Researcher: One phenylalanine stands out in this site. It sits near the end of a target helix, just before a histidine, and several binder side chains converge on it. The target is a virulence protein from an unclassified Dysgonomonas, and the binder is a small three-helix protein.

Target sequence: MKNLNKGKLIIEMGKDNKTNVIFRPVNGTVWMDKNELCELFGVYMPEIKVCIGSIMEKKIVHTENTYRFHRVVKGSSIVYDIREVNMEVIIALSFHLRSAQAYFLREWFMERILKQEELLSSFLTTDYTFSLN
Starting binder sequence: NEILDQLMKFATKIEKLVDKSDNEIAFRIFMFLYKLFKLVLDSNDDLSESEKEFYKNQAEYYKSKAEKYQKLIEEEQ

The two are predicted to dock like this:
């Protein structure tokens, strides 16, 4: 049930360097947790945590509607941690990470913009301060 | 730099759309290019000073081109 409201984004690395990106948005976006981001980009959890932290601290994307938080019990304390990030943060991560998966996601994103004139027009009419909405 | 190579290749391709576009679309294309170069500049802490300067110069170049088309749009009114 987790994926019905989150959409789907997967990079399939085929034989002979063929790649396929599966992108099934829900309400115009995808939401991914940190474990899913590690799998998507082929990187370890510390790298994902550092990159998300940097993007958030620098306010590279809009904080409202870009992050979901949850309560996590740590010993006797309750802290708020990032549960999921949206497509804007996912794309920002791809321009920070150096993995092969990040490379192919950047290529896919840019080619998608070039091929879909309607998407390009819609994308370009939003706020231009690094919002992808 | 792999990301830079991808961005320059994309910029070349998307700029060809300007030749077939009105001033509004040209403005939007150059603003998008500005935002992409700015995104890389802002999201990467490990860039050399030379790399930071290059991304900054590219971002300012595309911002300047966008402002040119914004001015043309205003003159059409």
């Amino acid at each position: 049930m987790k994926n019905l409201n989150k959409g789907k984004l997967i990079i399939e690395m085929g034989k002979d360097n063929k790649t396929n990106v599966i992108f099934r948005p829900v309400n115009g976006t995808v939401w991914m947790d940190k474990n899913e981001l590690c799998e998507l980009f082929g990187v370890y959890m510390p790298e994902i945590k550092v990159c998300i932290g940097s993007i958030m601290e620098k306010k590279i994307v809009h904080t409202e509607n870009t992050y979901r938080f949850h309560r996590v019990v740590k010993g006797s304390s309750i802290v708020y941690d990032i549960r999921e990030v949206n497509m804007e943060v996912i794309i920002a991560l791809s321009f920070h990470l150096r993995s092969a998966q990040a490379y192919f996601l950047r290529e896919w994103f840019m080619e998608r913009i070039l091929k879909q004139e309607e998407l390009l027009s819609s994308f370009l009419t939003t706020d231009y301060t690094f919002s992808l909405n | 730099n792999e990301i830079l190579d991808q961005l320059m290749k994309f910029a070349t391709k998307i700029e060809k759309l300007v030749d077939k576009s009105d001033n509004e679309i040209a403005f939007r294309i150059f603003m998008f290019l500005y935002k992409l170069f700015k995104l890389v500049l802002d999201s990467n802490d490990d860039l050399s000073e030379s790399e930071k300067e290059f991304y900054k110069n590219q971002a300012e170049y595309y911002k300047s081109k966008a402002e040119k088309y914004q001015k043309l749009i205003e003159e059409e009114q």

How does the binder hold that phenylalanine, and what surrounds it?

Modeller: It is the target's F95. The binder's I3, on helix 1, and L36, L39 and V40, on helix 2, pack against it, while N44, in the loop after helix 2, hydrogen-bonds to its backbone. To one side, the binder's E2 and Q6 meet the target's Y103 and R106. To the other, the binder's F10 and F32 cover a greasy stretch that includes the target's I113 and L114. All of this, outcomes included, is what a structure prediction model expects, and real binding may not follow it.

Researcher: Start with F10, in the middle of helix 1. The substitution is F to W at position 10, one aromatic for a larger one. How does the mutant compare?

Modeller: It shows a predicted loss against the parent sequence, which stays unchanged. F10 packs on the target's M110, I113 and L114. W10 keeps M110 but leaves the other two for F95, R106 and E107, with a hydrogen bond to E107. Elsewhere, N44 loses its hydrogen bond to the F95 backbone. The larger ring probably fits less well over I113 and L114, and the new contacts don't make up for it.

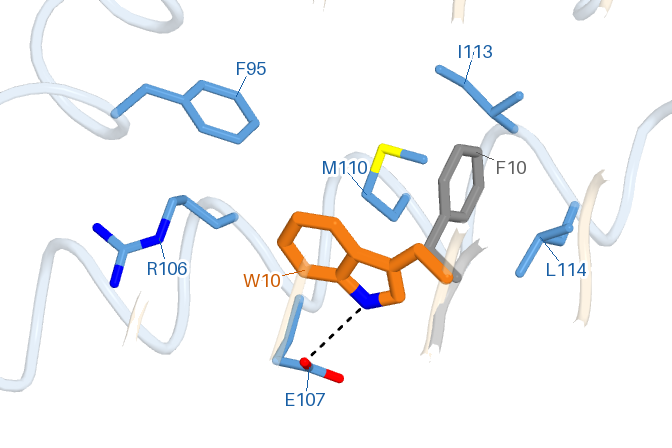
Close-up of F10W, with the old side chain gray, the new one orange, and the target's F95, R106, E107, M110, I113 and L114 blue. Each close-up shows one of several predicted models, with close polar atoms joined by dashes; the text counts only contacts that most of the models share.

Researcher: Next is K to L at position 38, on helix 2. A charged side chain becomes a greasy one.

Modeller: The calculation disfavors it, so K38 stays. Neither K38 nor L38 has a steady contact with the target. The one listed change is at a distance, where N44 again loses its hydrogen bond to the F95 backbone. That is too little to explain the result, so the cause stays open.

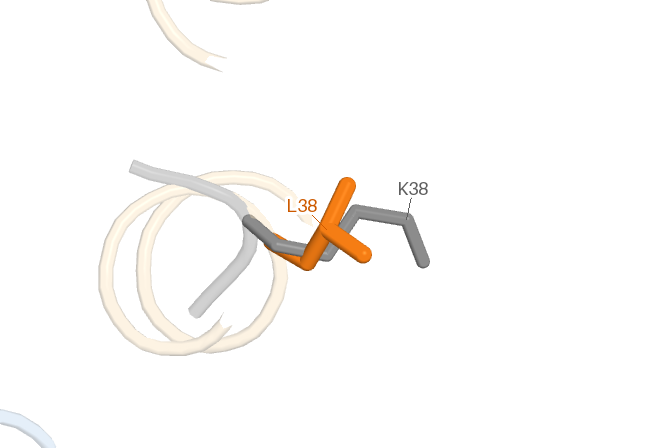
Close-up of K38L, with the old binder laid onto the new pose and no target residue close enough to be drawn.

Researcher: N44 itself, then. The substitution is N to M at position 44, a polar side chain for a longer, nonpolar one.

Modeller: Predicted affinity decreases, and the parent sequence keeps N44. The asparagine side chain hydrogen-bonds to the backbone of the target's F95 and to R98. M44 makes neither bond and only grazes R98. On helix 1, I3 also loses its contact with R98, and Q6 loses E107 and M110. The likely reason is polarity, since methionine's side chain cannot replace the amide's hydrogen bonds.

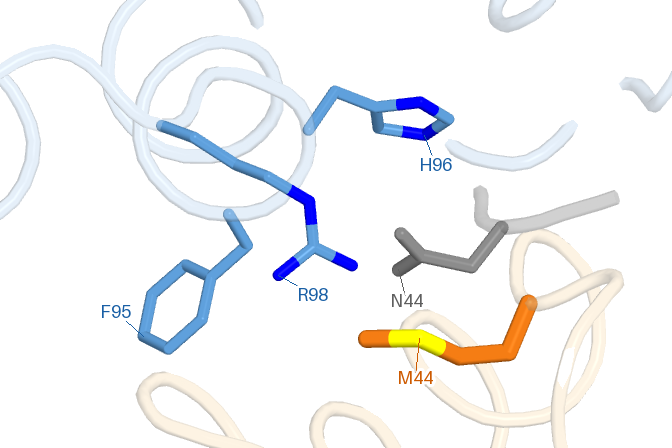
Close-up of N44M, with the target's F95, H96 and R98.

Researcher: Now the start of helix 2, with I to R at position 25. That puts a long, positively charged side chain where a greasy one was.

Modeller: This mutant is favored by the calculation, and I25R is carried forward into the parent sequence. I25 has no steady contact with the target. R25 reaches the target's E117, packing on it and forming a salt bridge. Opposite charges plausibly account for the gain, as a position that was idle now takes part in the interface.

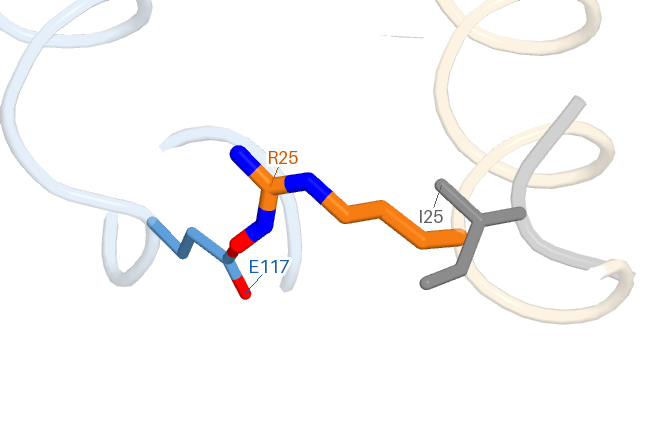
Close-up of I25R, with the target's E117.

Researcher: At the other end of the site, on helix 1, the substitution is E to D at position 2. The charge stays and the side chain gets shorter.

Modeller: The prediction hardly moves, and E2 is kept. Both the glutamate and the aspartate pack on the target's Y103. Keeping the acid probably matters more here than losing a little length.

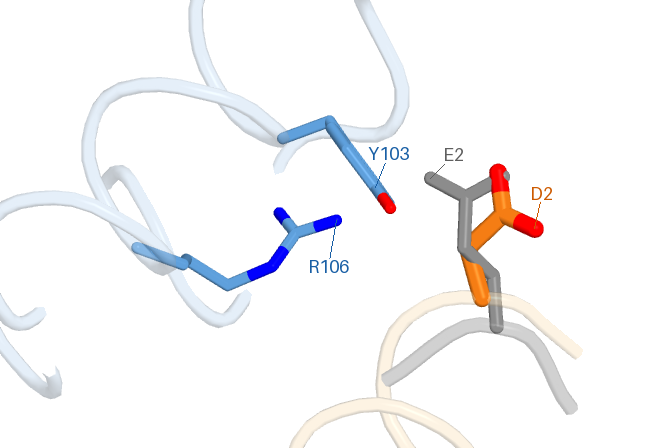
Close-up of E2D, with the target's Y103 and R106.

Researcher: S43 is at the end of helix 2, next to N44. What does S to V at position 43 do, trading a small polar side chain for a branched nonpolar one?

Modeller: The modelled interaction gets stronger, so S43V joins I25R in the parent sequence. S43 contributes a hydrogen bond from its own backbone to the target's H96. V43 keeps that bond, and its side chain also packs on I60, F95 and H96. The gain probably comes from this added nonpolar contact, which costs nothing in hydrogen bonding because the backbone was doing that work.

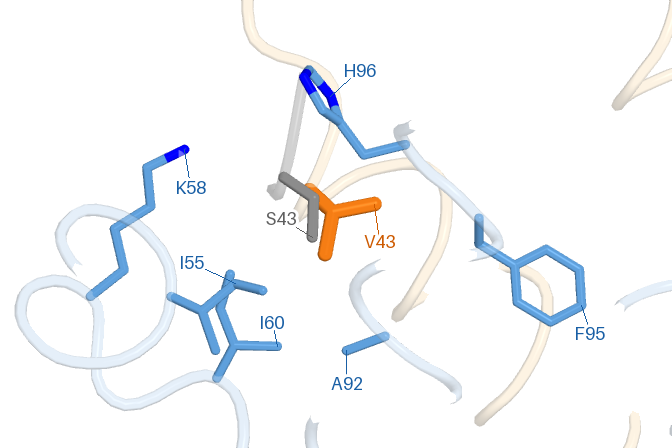
Close-up of S43V, with the target's I55, K58, I60, A92, F95 and H96.

Researcher: The next mutant carries four substitutions at once: E to F at position 2, Q to W at position 6, F to M at position 32 and N to L at position 44. Three of them replace a polar side chain with a greasy one.

Modeller: A large predicted loss follows, and none of the four is kept. In the parent sequence, E2 packs on the target's Y103 and forms a salt bridge with R106. Q6 bonds to the Y103 backbone, R106 and E107. F32, on helix 2, packs on F109, I113, L120 and L124, and N44 bonds to the F95 backbone and H96. For the mutant, the model cannot place the binder with any confidence, so there are no new contacts to compare. Removing so many polar contacts together may be part of the trouble, but the blame cannot be divided among the four.

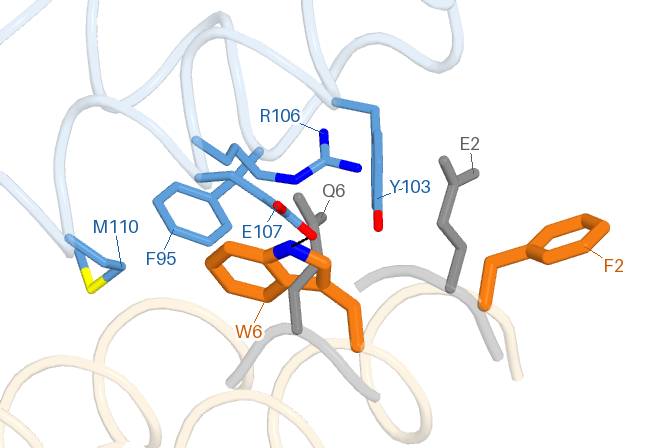
Close-up of Q6W and E2F, with the target's F95, Y103, R106, E107 and M110.

Researcher: Back to single changes. D to K at position 42, near the end of helix 2, reverses a charge.

Modeller: Predicted affinity stays about level, so D42 remains for now. D42 packs on the target's I60 and makes a backbone hydrogen bond to K58. K42 still packs on I60, loses the K58 bond and gains one to S131, while the binder as a whole shifts in its pose. One bond lost and one gained may roughly cancel.

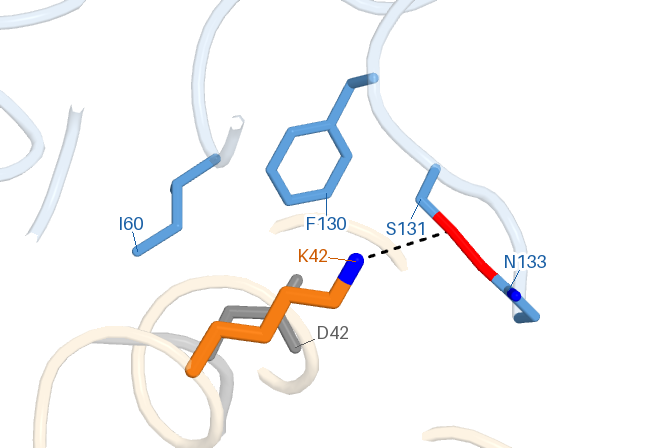
Close-up of D42K, with the target's I60, F130, S131 and N133.

Researcher: D to K at position 42 returns in a group, with I to L at position 29 and M to A at position 31, both on helix 2, and E to K at position 74 on helix 3.

Modeller: Together they give a predicted gain, and all four enter the parent sequence. The contacts explain little of it. L29 only brushes the target's L114, A31 only brushes L124, and K74 touches nothing steadily, as E74 did before it. K42 keeps I60 without the K58 bond, and I14 on helix 1 loses L114. Since D42K alone changes almost nothing, the gain probably needs one or more of the other three, but which one is unresolved.

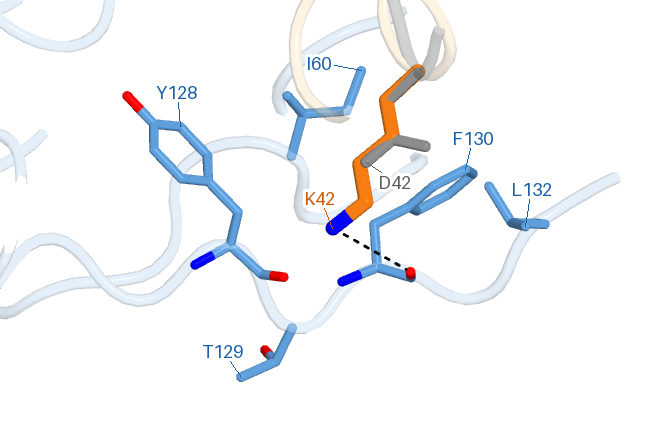
Close-up of D42K, with the target's I60, Y128, T129, F130 and L132.

Researcher: Another group of four: E to Q at position 2, Q to W at position 6, L to I at position 36 and K to R at position 42.

Modeller: The calculation disfavors this mutant, and the parent sequence stands. Q2 loses both the packing on the target's Y103 and the salt bridge with R106. W6 gives up Y103 for F95 and M110, keeping contact with R106 and a hydrogen bond to E107. I36 holds the same F95 and M110 contacts as L36, and R42 keeps I60 and adds a bond to the K58 backbone. Losing the negative charge opposite R106 may contribute, though no single substitution can be blamed from this group.

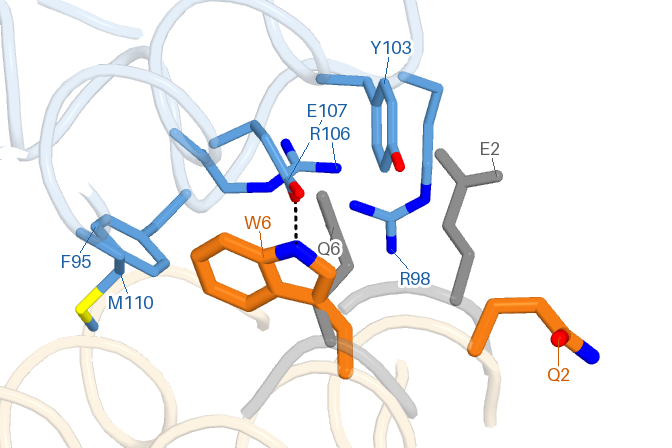
Close-up of Q6W and E2Q, with the target's F95, R98, Y103, R106, E107 and M110.

Researcher: What if L17, further along helix 1, is trimmed? The substitution is L to A at position 17.

Modeller: The predicted change is negligible, and L17 stays. L17 packs on the target's L114, which A17 barely reaches. Meanwhile I14 picks up L114 and L29 picks up L120. These neighbors may cover for the smaller side chain.

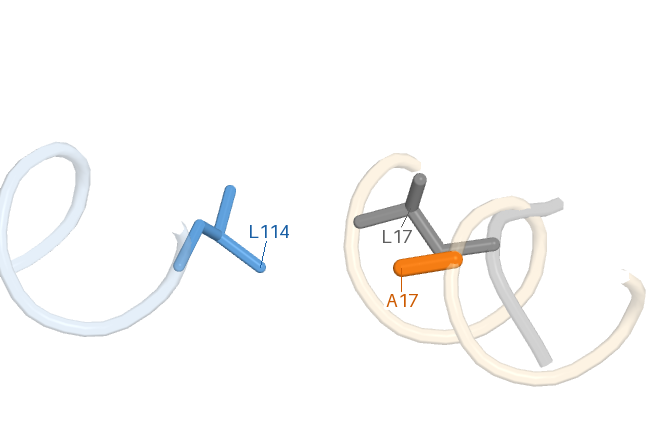
Close-up of L17A, with the target's L114.

Researcher: F10 again, this time F to M at position 10, which is nonpolar but not aromatic.

Modeller: It comes out about even with the parent sequence, which keeps F10. Both side chains pack on the target's M110 and L114, and I14 and F32 each gain a contact nearby. A flexible nonpolar side chain seems to serve here as well as the ring, whereas the larger W10 abandons L114.

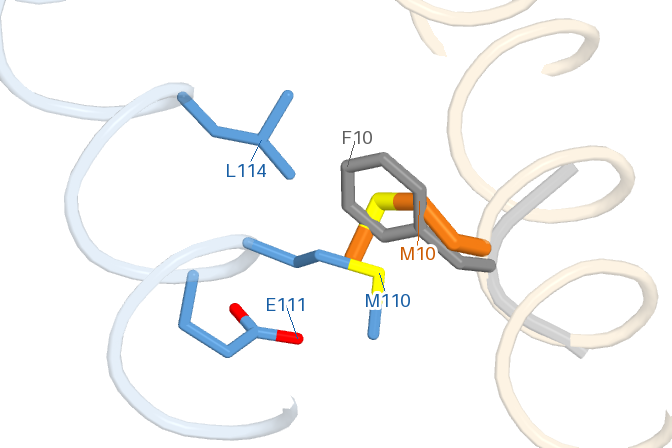
Close-up of F10M, with the target's M110, E111 and L114.

Researcher: Then Q6, one helix turn from E2. Q to E at position 6 is nearly the same size but adds a negative charge.

Modeller: No clear gain or loss is predicted, and Q6 is retained. Q6 packs on the target's Y103, R106 and E107 and hydrogen-bonds to all three, reaching Y103 through its backbone. E6 keeps Y103 and forms a salt bridge with R106, but drops E107. The new charge pairing probably offsets the lost hydrogen bonds.

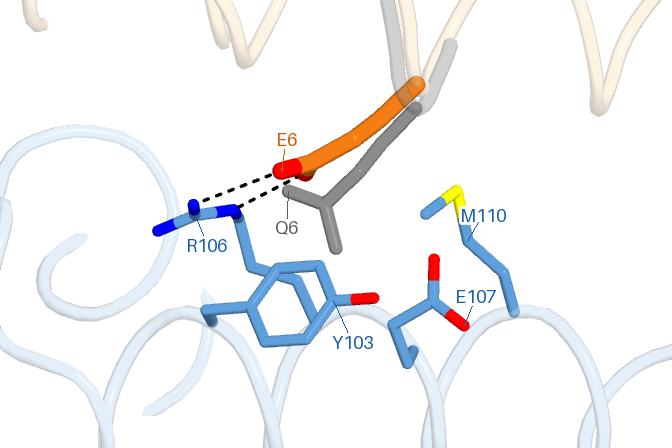
Close-up of Q6E, with the target's Y103, R106, E107 and M110.

Researcher: On helix 2, the substitution is L to G at position 39, which removes the side chain altogether.

Modeller: The modelled interaction gets weaker, so L39 stays. L39 packs on the target's A92, while G39 only skims F130. I3 and I14 gain contacts with H96 and L114, evidently not enough to compensate. The simplest inference is lost nonpolar surface against the target.

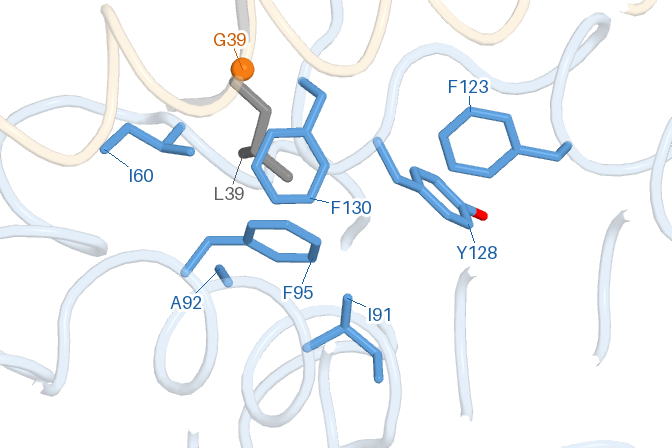
Close-up of L39G, with the target's I60, I91, A92, F95, F123, Y128 and F130.

Researcher: K to Y at position 13, on helix 1, swaps a charge for an aromatic ring.

Modeller: Predicted affinity is essentially unchanged, and K13 is kept. K13 packs on the target's L114 and forms a salt bridge with E111. Y13 gives up the salt bridge and keeps L114. The nonpolar contact may therefore be the more important part of this position's role.

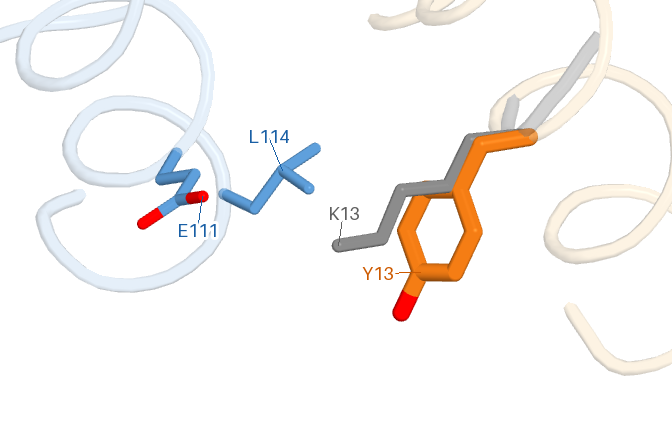
Close-up of K13Y, with the target's E111 and L114.

Researcher: And Q to V at position 6, which makes that side chain small and nonpolar?

Modeller: That brings a predicted loss, and Q6 stays. V6 packs only on the target's M110, and every bond to Y103, R106 and E107 is gone. I14 gains L114 and K42 gains a backbone bond to K58, without rescuing the mutant. Valine's side chain cannot hydrogen-bond, which probably explains why it falls short where glutamate holds level.

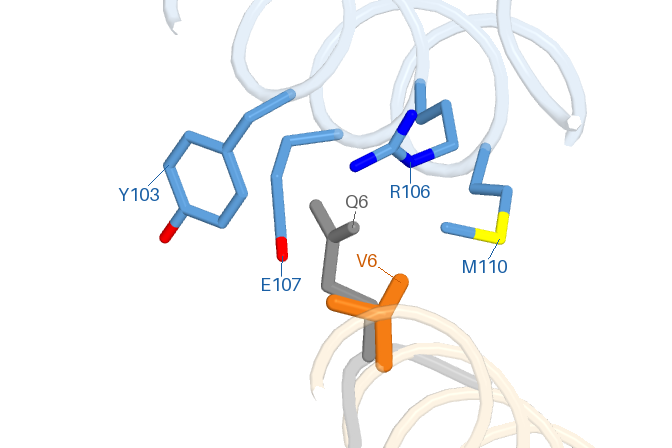
Close-up of Q6V, with the target's Y103, R106, E107 and M110.

Researcher: Which sequence comes out best overall, and how far is it from the start?

Modeller: The best is the parent sequence as it now stands, with I25R, I29L, M31A, D42K, S43V and E74K. Its predicted gain over the starting design is large.

Final binder sequence: NEILDQLMKFATKIEKLVDKSDNERAFRLFAFLYKLFKLVLKVNDDLSESEKEFYKNQAEYYKSKAEKYQKLIKEEQ

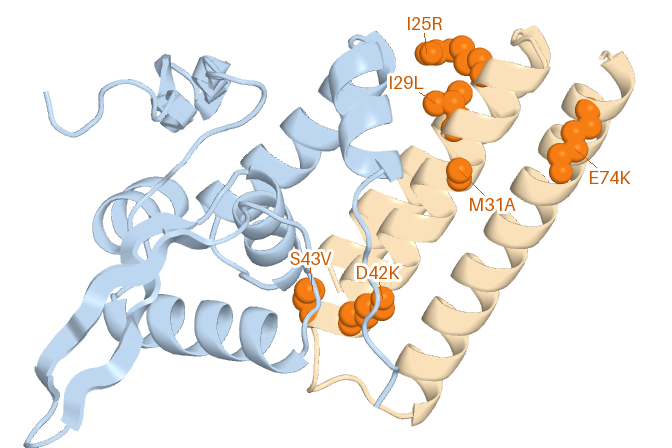
The whole final complex, with the target pale blue, the binder pale orange, and the side chains that differ from the start as orange spheres.

Researcher: So what does this target want from a binder?

Modeller: The predictions favor a nonpolar center with polar and charged contacts around it. Around the target's F95 and A92, the binder needs greasy side chains at positions 3, 36, 39, 40 and 43. Of these, L39 and V43 have direct support from single substitutions. Over M110 and L114, position 10 wants a nonpolar side chain no bulkier than phenylalanine.

Around the edge, position 6 should be able to bond with R106, as glutamine or glutamate does. An acid at position 2 suits Y103 and R106, although the evidence against other side chains there comes only from grouped changes. Position 25 wants a positive charge for E117, and position 44 a polar side chain for the F95 backbone.

Positions 13 and 17 look more tolerant. What to avoid is tryptophan at position 10, valine at position 6, glycine at position 39 and methionine at position 44. K38 is also best left alone, even though the contacts don't say why.